The target was acylphosphatase from Gordonia sp.

Target sequence: MSATQQRLTAWVHGHVQGVGFRWWTRSRALELGLVGYAANQADGRVLVVAEGPRADLDQLVDWLRNGNTPGQVTLVVDDFSVARRDLQGFHER

Starting antibody Fv, numbered sequentially along each chain (residues marked VH or VL are the binder's, the rest the target's): VH: QVQLQQPGAELVKPGASVKLSCKASGYTLKDLAVNWVKQRPGQGLEWIGNIYPVIAQTHYNEKFKNKATLTVDTSSSTAYMQLSSLTSDDSAVYYCANILSKRGYWGQGTLVTVSA VL: DIVMTQAAPSVPVTPGESVSISCRSSKSLQRRYAPANLYWFLQRPGQSPQLLIYRVSYRASGVPDRFSGSGSGTAFTLRISRVEAEDVGVYYCLQENGQLLTFGAGTKLELK

Backbone model:
């Protein structure tokens, strides 16, 4: 796929740590063929960074907002930027 | 290369239970949801349910909630579906699949025949 | 909850012709910033289903460009241009919502 690669940075708020949310996010991202990571933050949020075609990234954001996630998502703040192409696989951090 | 391996056939008696297996190779079972799909002879596809292996989170089609139980053994890379109280209506091919993956891996299906 | 309807159980076609297969949902699948979670599968005789189209209009790897998908809201279409003998089989639409999946009943493509 030579289509435009982009970078998603998404801050996920809610009851999202210690509930399997990072595992779930990784699984959905792998279905989409995305690379990146989901990382617990000290303030209780989860940071999701992903790279791939915009359509696949949009799908991931939609699942984070509207899917049956483990725990409970209250807000997703997302931003898109130029892909850095410095990621391999999709990991929990 | 990814494969989902299923036994070809199971012959079972009415009223019994059967546990169907779906073994992943070439890709990590624990990473993706496993979906189960029923197809009676000459009929369409019916989604039964899915399981997310690590968190063991399951979702079921309401029609199958009291018929099917989905489990997974991540150490053996095998997903299972148990079908209970079998009747002739349960005679069908049952597929396991990573339905939503862009690569779309499907098993070859197990033919379950319920016969006295 | 969401019912997927494929009104035509079969569609006869002559090789080389184009055909459209319809799929309708009982509720809108419209999303604000992403395509609907609407997929198309082909099951050829004696085979497992295979993915053709994901998220309304994106072709899966290896799917010829004579297959295209379109639609929004409650109405979706799979178009097959220049039908070939290998296209014979049953076409299913599928929706996903909240990790619950629903297939349409299928539309059989038959050569005349």

Nothing was tested at the bench, and all structures and binding effects are a model's predictions.

The first step changed VH threonine 28 to aspartate, at a CDR-H1 position with no persistent target contact. The mutation was expected to reduce affinity and was dropped. The aspartate also stayed clear of the target, so contacts did not explain the loss.

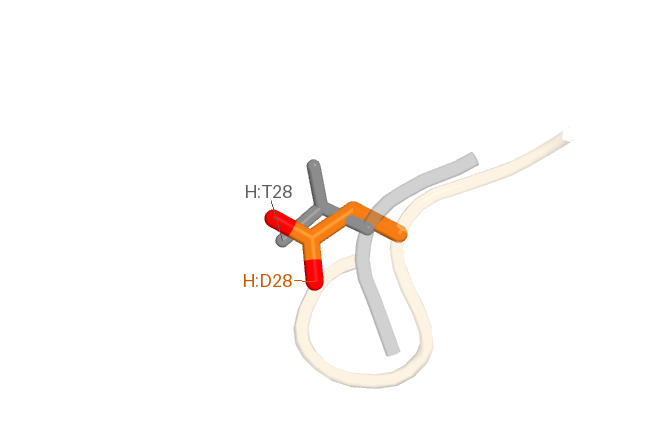
VH threonine 28 to aspartate, with no target residue near enough to draw; close-ups show the old side chain in gray, the new in orange and target residues in blue. Each close-up shows one of several predicted models, with close polar atoms joined by dashes; the discussion ignores those that don't recur across predictions.

Step 2 changed VL arginine 55 to tyrosine in CDR-L2. The arginine formed a salt bridge with Asp56 and lay against Gln59. The model predicted a gain, and this became the working design. The tyrosine hydrogen-bonded to Asp56 and rested on Ala55, Asp56 and Gln59. Its ring probably covered this helical surface better while its hydroxyl preserved a polar link.

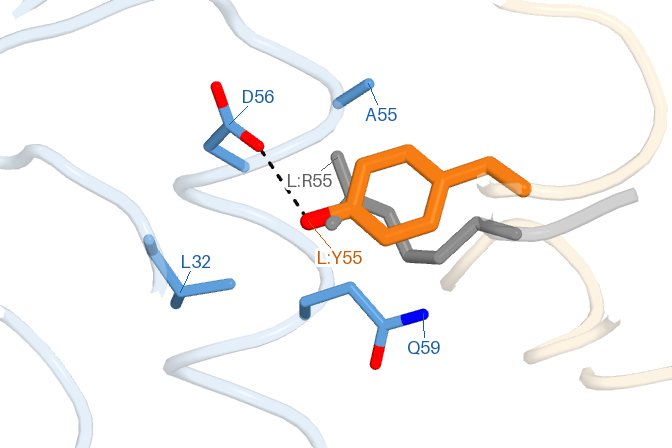
VL arginine 55 to tyrosine, beside Leu32, Ala55, Asp56 and Gln59.

Step 3 combined VH aspartate 31 to tyrosine with VH isoleucine 55 to glutamine. The aspartate had a salt bridge to Arg26, a backbone hydrogen bond to Ser27 and contact with Leu30; the isoleucine, in CDR-H2, leaned on Trp23 and Trp24. By the model, the variant was far less likely to bind, and it was discarded. It could not be placed reliably on the target. Losing the charge pair, putting a polar group against the tryptophans, or both could have been responsible.

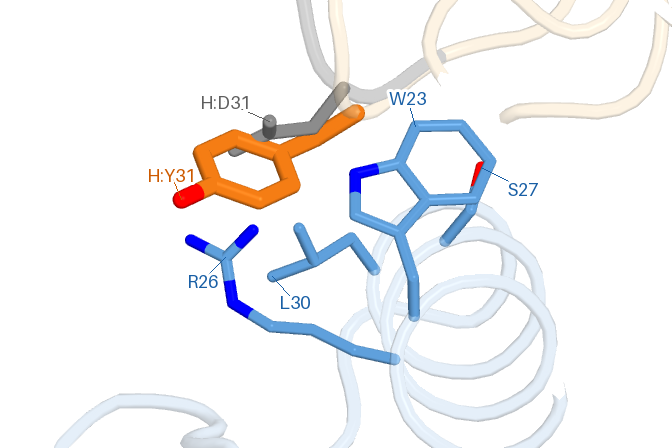
VH aspartate 31 to tyrosine, overlaid on the earlier design's pose near Trp23, Arg26, Ser27 and Leu30.

Step 4 changed VH tyrosine 52 to serine and VH leucine 100 to phenylalanine. The tyrosine sat against Trp23 and Arg28 and hydrogen-bonded to the latter, while the CDR-H3 leucine only grazed Arg28 and Glu31. A large predicted loss ruled the pair out. No dependable complex emerged; serine may have left a gap where the ring had been, or phenylalanine may have crowded the helix.

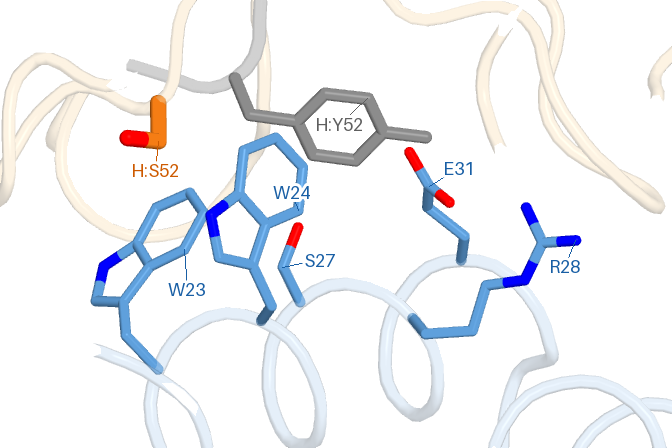
VH tyrosine 52 to serine, with Trp23, Trp24, Ser27, Arg28 and Glu31.

In step 5, VH aspartate 31 to threonine accompanied VL tyrosine 55 to asparagine, altering the partners of Arg26 and of the patch around Asp56. The combination was predicted to be strongly deleterious and was rejected. Its binding mode was uncertain. Threonine lacks the charge and asparagine the broad ring, so either could have loosened the fit.

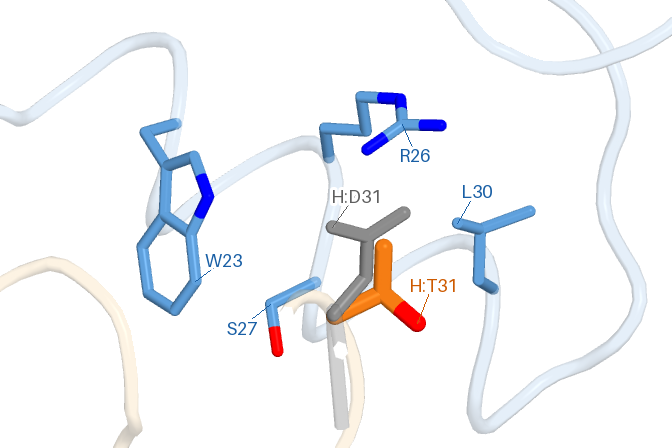
VH aspartate 31 to threonine, with Trp23, Arg26, Ser27 and Leu30.

Step 6 changed VL alanine 34 to tryptophan and VL tyrosine 55 to phenylalanine. The CDR-L1 alanine nestled against Asp58 and Asp62, and the tyrosine covered Ala55, Asp56 and Gln59. These mutations were predicted to weaken binding and were not kept. The tryptophan merely brushed Asp58, and the phenylalanine met Leu32 and Gln59 with no hydrogen bond to Asp56. The missing hydroxyl and the added bulk were both plausible causes.

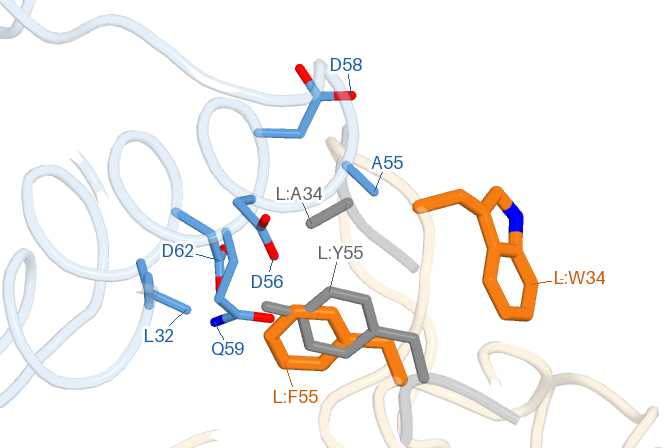
VL tyrosine 55 to phenylalanine and VL alanine 34 to tryptophan, among Leu32, Ala55, Asp56, Asp58, Gln59 and Asp62.

Step 7 paired VL tyrosine 55 to arginine, at the Asp56 patch, with VL glutamine 99 to glycine, whose CDR-L3 side chain had touched Trp24 and Arg28. Predicted affinity fell sharply, and the working design stood. The arginine regained its salt bridge and hydrogen-bonded to the Ala55 backbone, but the glycine made no lasting contact. VL Glu96 lost its salt bridge to Arg28, while VH His59 gained a hydrogen bond to Asn68. Weaker support around Arg28 may have compounded the loss of the tyrosine.

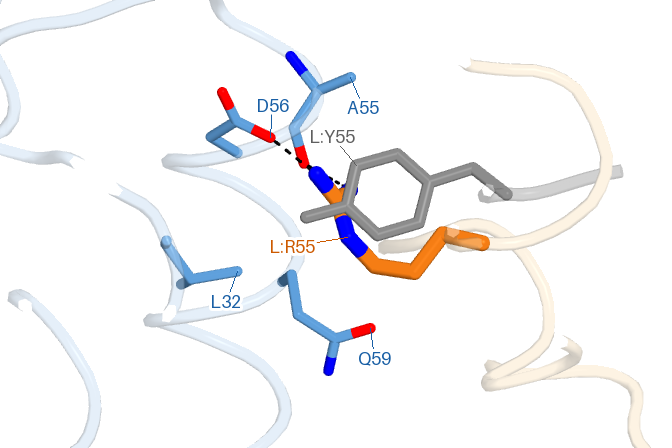
VL tyrosine 55 to arginine, with Leu32, Ala55, Asp56 and Gln59.

Step 8 changed VH proline 53 to arginine and VL glycine 98 to tryptophan. The proline rested on Trp23, and the glycine's backbone hydrogen-bonded to Asn68. The variant was expected to have lower affinity and was set aside. The tryptophan spread over Trp63 and Asn66 to Asn68, and VH Tyr52 and VH Gln57 added packing on Trp24. However, the arginine found no partner, and VH Lys102 lost its hydrogen bond to the Leu32 backbone. Replacing proline and glycine may have disturbed the shapes of both loops.

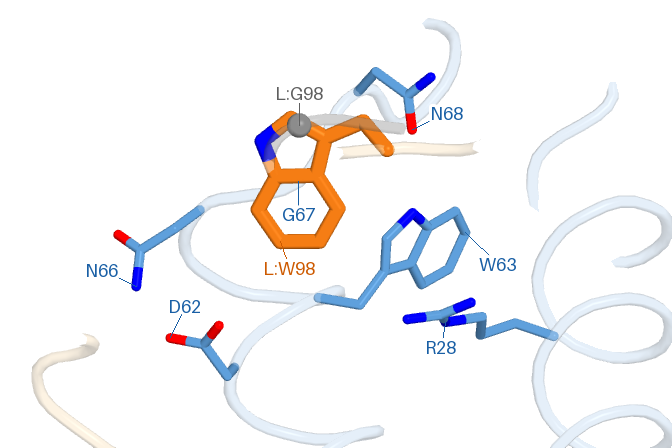
VL glycine 98 to tryptophan, near Arg28, Asp62, Trp63, Asn66, Gly67 and Asn68.

Step 9 introduced VH leucine 32 to lysine and VH serine 101 to threonine. The leucine lay on Leu30 and Glu31, and the serine just reached Glu31. The model judged binding much less likely, so neither was retained. No trustworthy pose was found. Lysine may have suited the nonpolar Leu30 poorly despite the nearby glutamate, though a cost from the branched threonine could not be excluded.

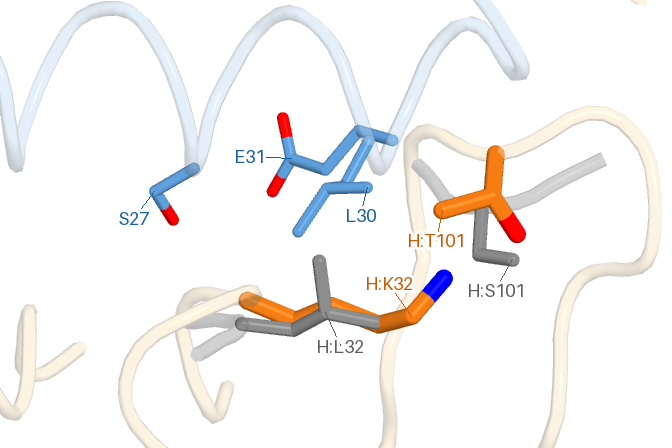
VH leucine 32 to lysine and VH serine 101 to threonine, overlaid on the earlier design's pose beside Ser27, Leu30 and Glu31.

Step 10 changed VH lysine 102 to glycine in CDR-H3. The lysine formed a salt bridge with Asp56 and a hydrogen bond to the Leu32 backbone. This mutation alone brought a large predicted loss and was abandoned. The complex could no longer be modelled with confidence, suggesting that the long, charged side chain had anchored the loop between the target's helices.

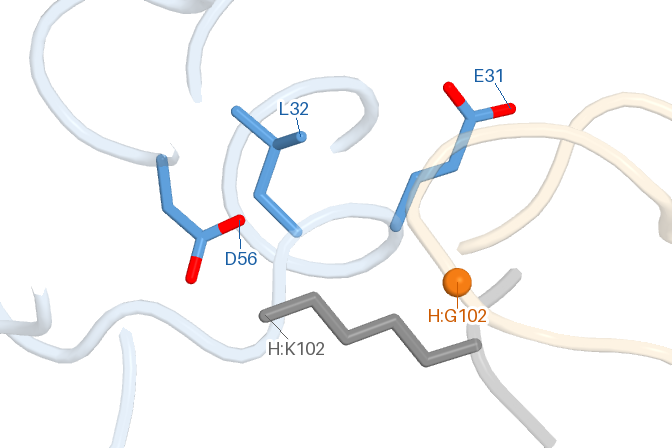
VH lysine 102 to glycine, overlaid on the earlier design's pose with Glu31, Leu32 and Asp56.

Step 11 changed VH aspartate 31 to asparagine, at the Arg26 salt bridge, and VL tyrosine 33 to methionine, where the ring had skimmed Asp58. The pair was predicted to weaken binding greatly and went no further. The asparagine hydrogen-bonded to Trp23, Arg26 and Ser27 but could form no salt bridge, and the methionine only grazed Asp62 and Asn66. VH Pro53 and VH Val54 lost Trp23, and VH Lys102 lost its bond to Leu32. Every replacement of VH Asp31 had fared badly in the model, which pointed to its charge, although none was made alone.

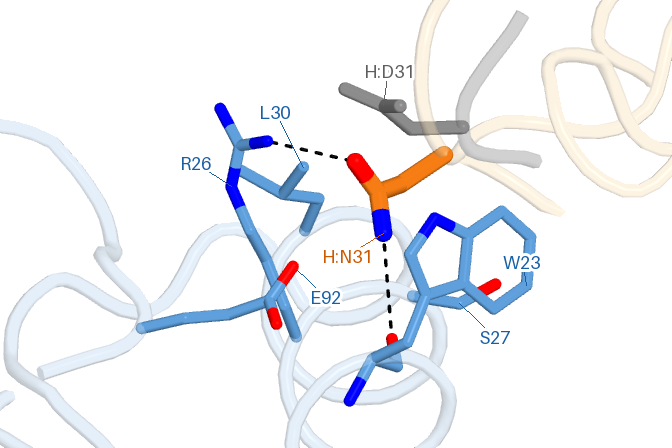
VH aspartate 31 to asparagine, with Trp23, Arg26, Ser27, Leu30 and Glu92.

Step 12 changed VH tyrosine 52 to phenylalanine and VH glutamine 57 to phenylalanine, both in CDR-H2. The tyrosine touched Trp23 and hydrogen-bonded to Arg28; the glutamine hydrogen-bonded to Trp24 and the Asn68 backbone. Together they were expected to enhance affinity, and both entered the working design. VH Phe52 settled against Trp24, Ser27 and Arg28, while VH Phe57 spanned Trp24 and the loop from Asn68 to Pro70. VL Glu96 and VL Gln99 gained hydrogen bonds to Trp63 and Arg28, respectively, though VH Pro53 left Trp23. Aromatic packing around Trp24 probably outweighed the surrendered hydrogen bonds, but neither ring could be credited separately.

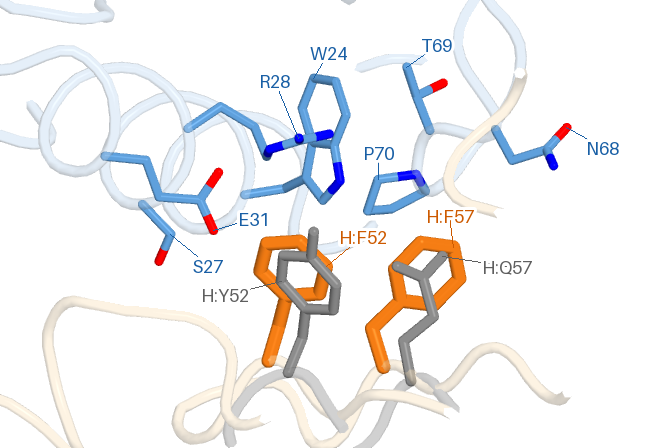
VH tyrosine 52 and VH glutamine 57 to phenylalanine, around Trp24, Ser27, Arg28, Glu31, Asn68, Thr69 and Pro70.

Step 13 combined VH serine 101 to alanine with VL proline 35 to serine. The old serine lightly touched Glu31, and the CDR-L1 proline had no regular partner. The pair was predicted to be neutral, leaving the working design unchanged. The alanine packed against Glu31 and the new serine brushed Gln59. VL Gln99 gained hydrogen bonds while VL Glu96 and VL Gly98 lost theirs to Trp63 and Asn68, so the shifts may have cancelled out.

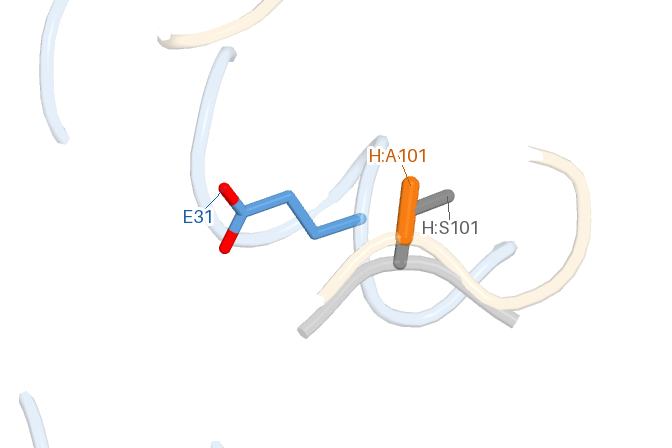
VH serine 101 to alanine, beside Glu31.

Step 14 changed VL tyrosine 55 to arginine, again at the Asp56 patch, and VL asparagine 97 to arginine, at a CDR-L3 position off the interface. Affinity was expected to drop steeply, and the variant was discarded. VL Arg55 paired with Asp56, but VL Arg97 engaged nothing. VH Ile55 lost contact with Gly20, and VL Gly98 its bond to Asn68. This fitted the earlier preference for tyrosine, though the second arginine may have contributed.

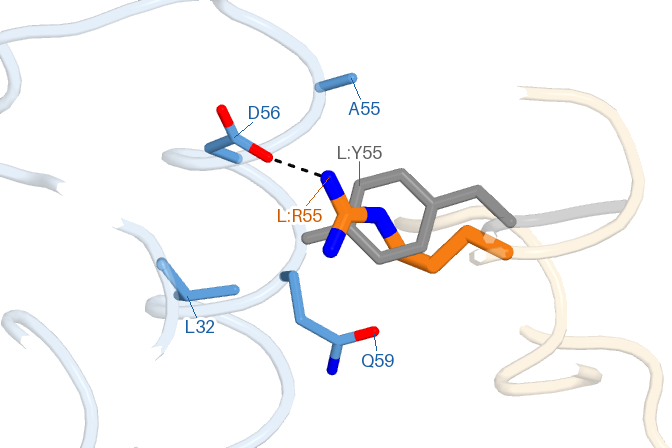
VL tyrosine 55 to arginine, facing Leu32, Ala55, Asp56 and Gln59.

Step 15 changed VH serine 101 to arginine, where the serine had been in slight contact with Glu31. The mutation was predicted to be deleterious and was not adopted. The arginine packed on Glu31 and formed a backbone hydrogen bond to it, but no salt bridge. Neighboring VH Lys102 lost its own backbone bond to Glu31, and VH Ile55 left Gly20. The large side chain may have displaced the loop.

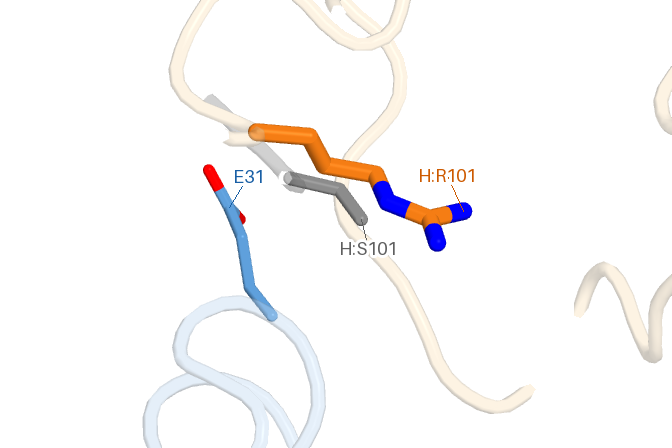
VH serine 101 to arginine, next to Glu31.

Step 16 paired VH leucine 29 to isoleucine with VH serine 101 to alanine. The CDR-H1 leucine made no stable target contact, and the serine grazed Glu31. The model predicted stronger binding, and both mutations joined the working design. The alanine packed against Glu31; the isoleucine remained off the target, but adjacent VH Lys30 gained a backbone hydrogen bond to Trp23. A subtle adjustment of CDR-H1 may have helped, although the two mutations' effects were not separated.

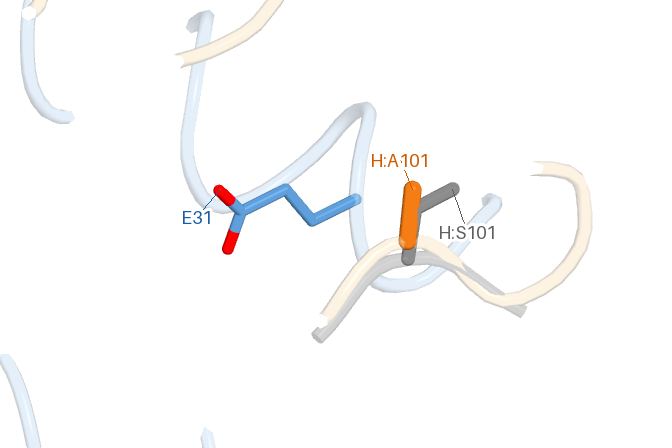
VH serine 101 to alanine, with Glu31.

That working design was the best overall, carrying VH Ile29, VH Phe52, VH Phe57, VH Ala101 and VL Tyr55. It had a confidently modelled interface and was predicted to bind far better than the starting Fv.

Final sequence: VH: QVQLQQPGAELVKPGASVKLSCKASGYTIKDLAVNWVKQRPGQGLEWIGNIFPVIAFTHYNEKFKNKATLTVDTSSSTAYMQLSSLTSDDSAVYYCANILAKRGYWGQGTLVTVSA VL: DIVMTQAAPSVPVTPGESVSISCRSSKSLQRRYAPANLYWFLQRPGQSPQLLIYYVSYRASGVPDRFSGSGSGTAFTLRISRVEAEDVGVYYCLQENGQLLTFGAGTKLELK

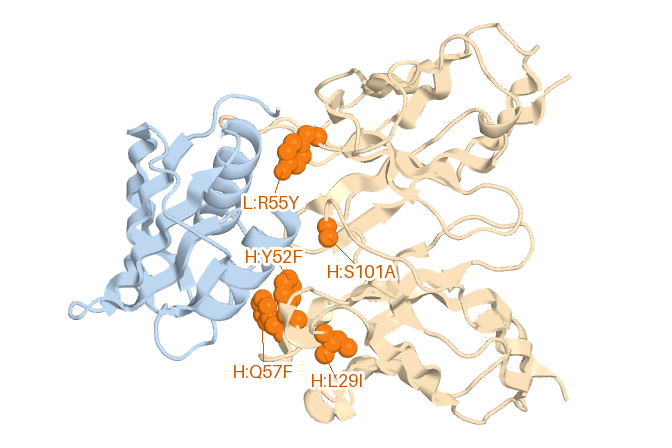
The final complex, with the target in pale blue, the binder in pale orange and side chains differing from the start as orange spheres.

Overall, the predictions favored nonpolar cover for the target's Trp23 and Trp24, supplied by VH Val54, VH Ile55 and aromatic rings at VH positions 52 and 57. Along the same helix, they favored an acidic VH Asp31 opposite Arg26, a nonpolar VH Leu32 on Leu30 and a small residue at VH position 101 beside Glu31. On the acidic helix, they favored VH Lys102 and the ring and hydroxyl of VL Tyr55 at Asp56, with a compact VL Ala34 against Asp58 and Asp62; VL Arg31, never varied, paired with Asp62. The clearest things to avoid, by the model, were removing the VH Lys102 side chain, placing arginine at VL position 55 or VH position 101, and adding an acid at VH position 28. Neutralizing VH Asp31, shrinking VH position 52 and replacing VH Pro53 or VL Gly98 also looked unfavorable, though only in combination with other mutations.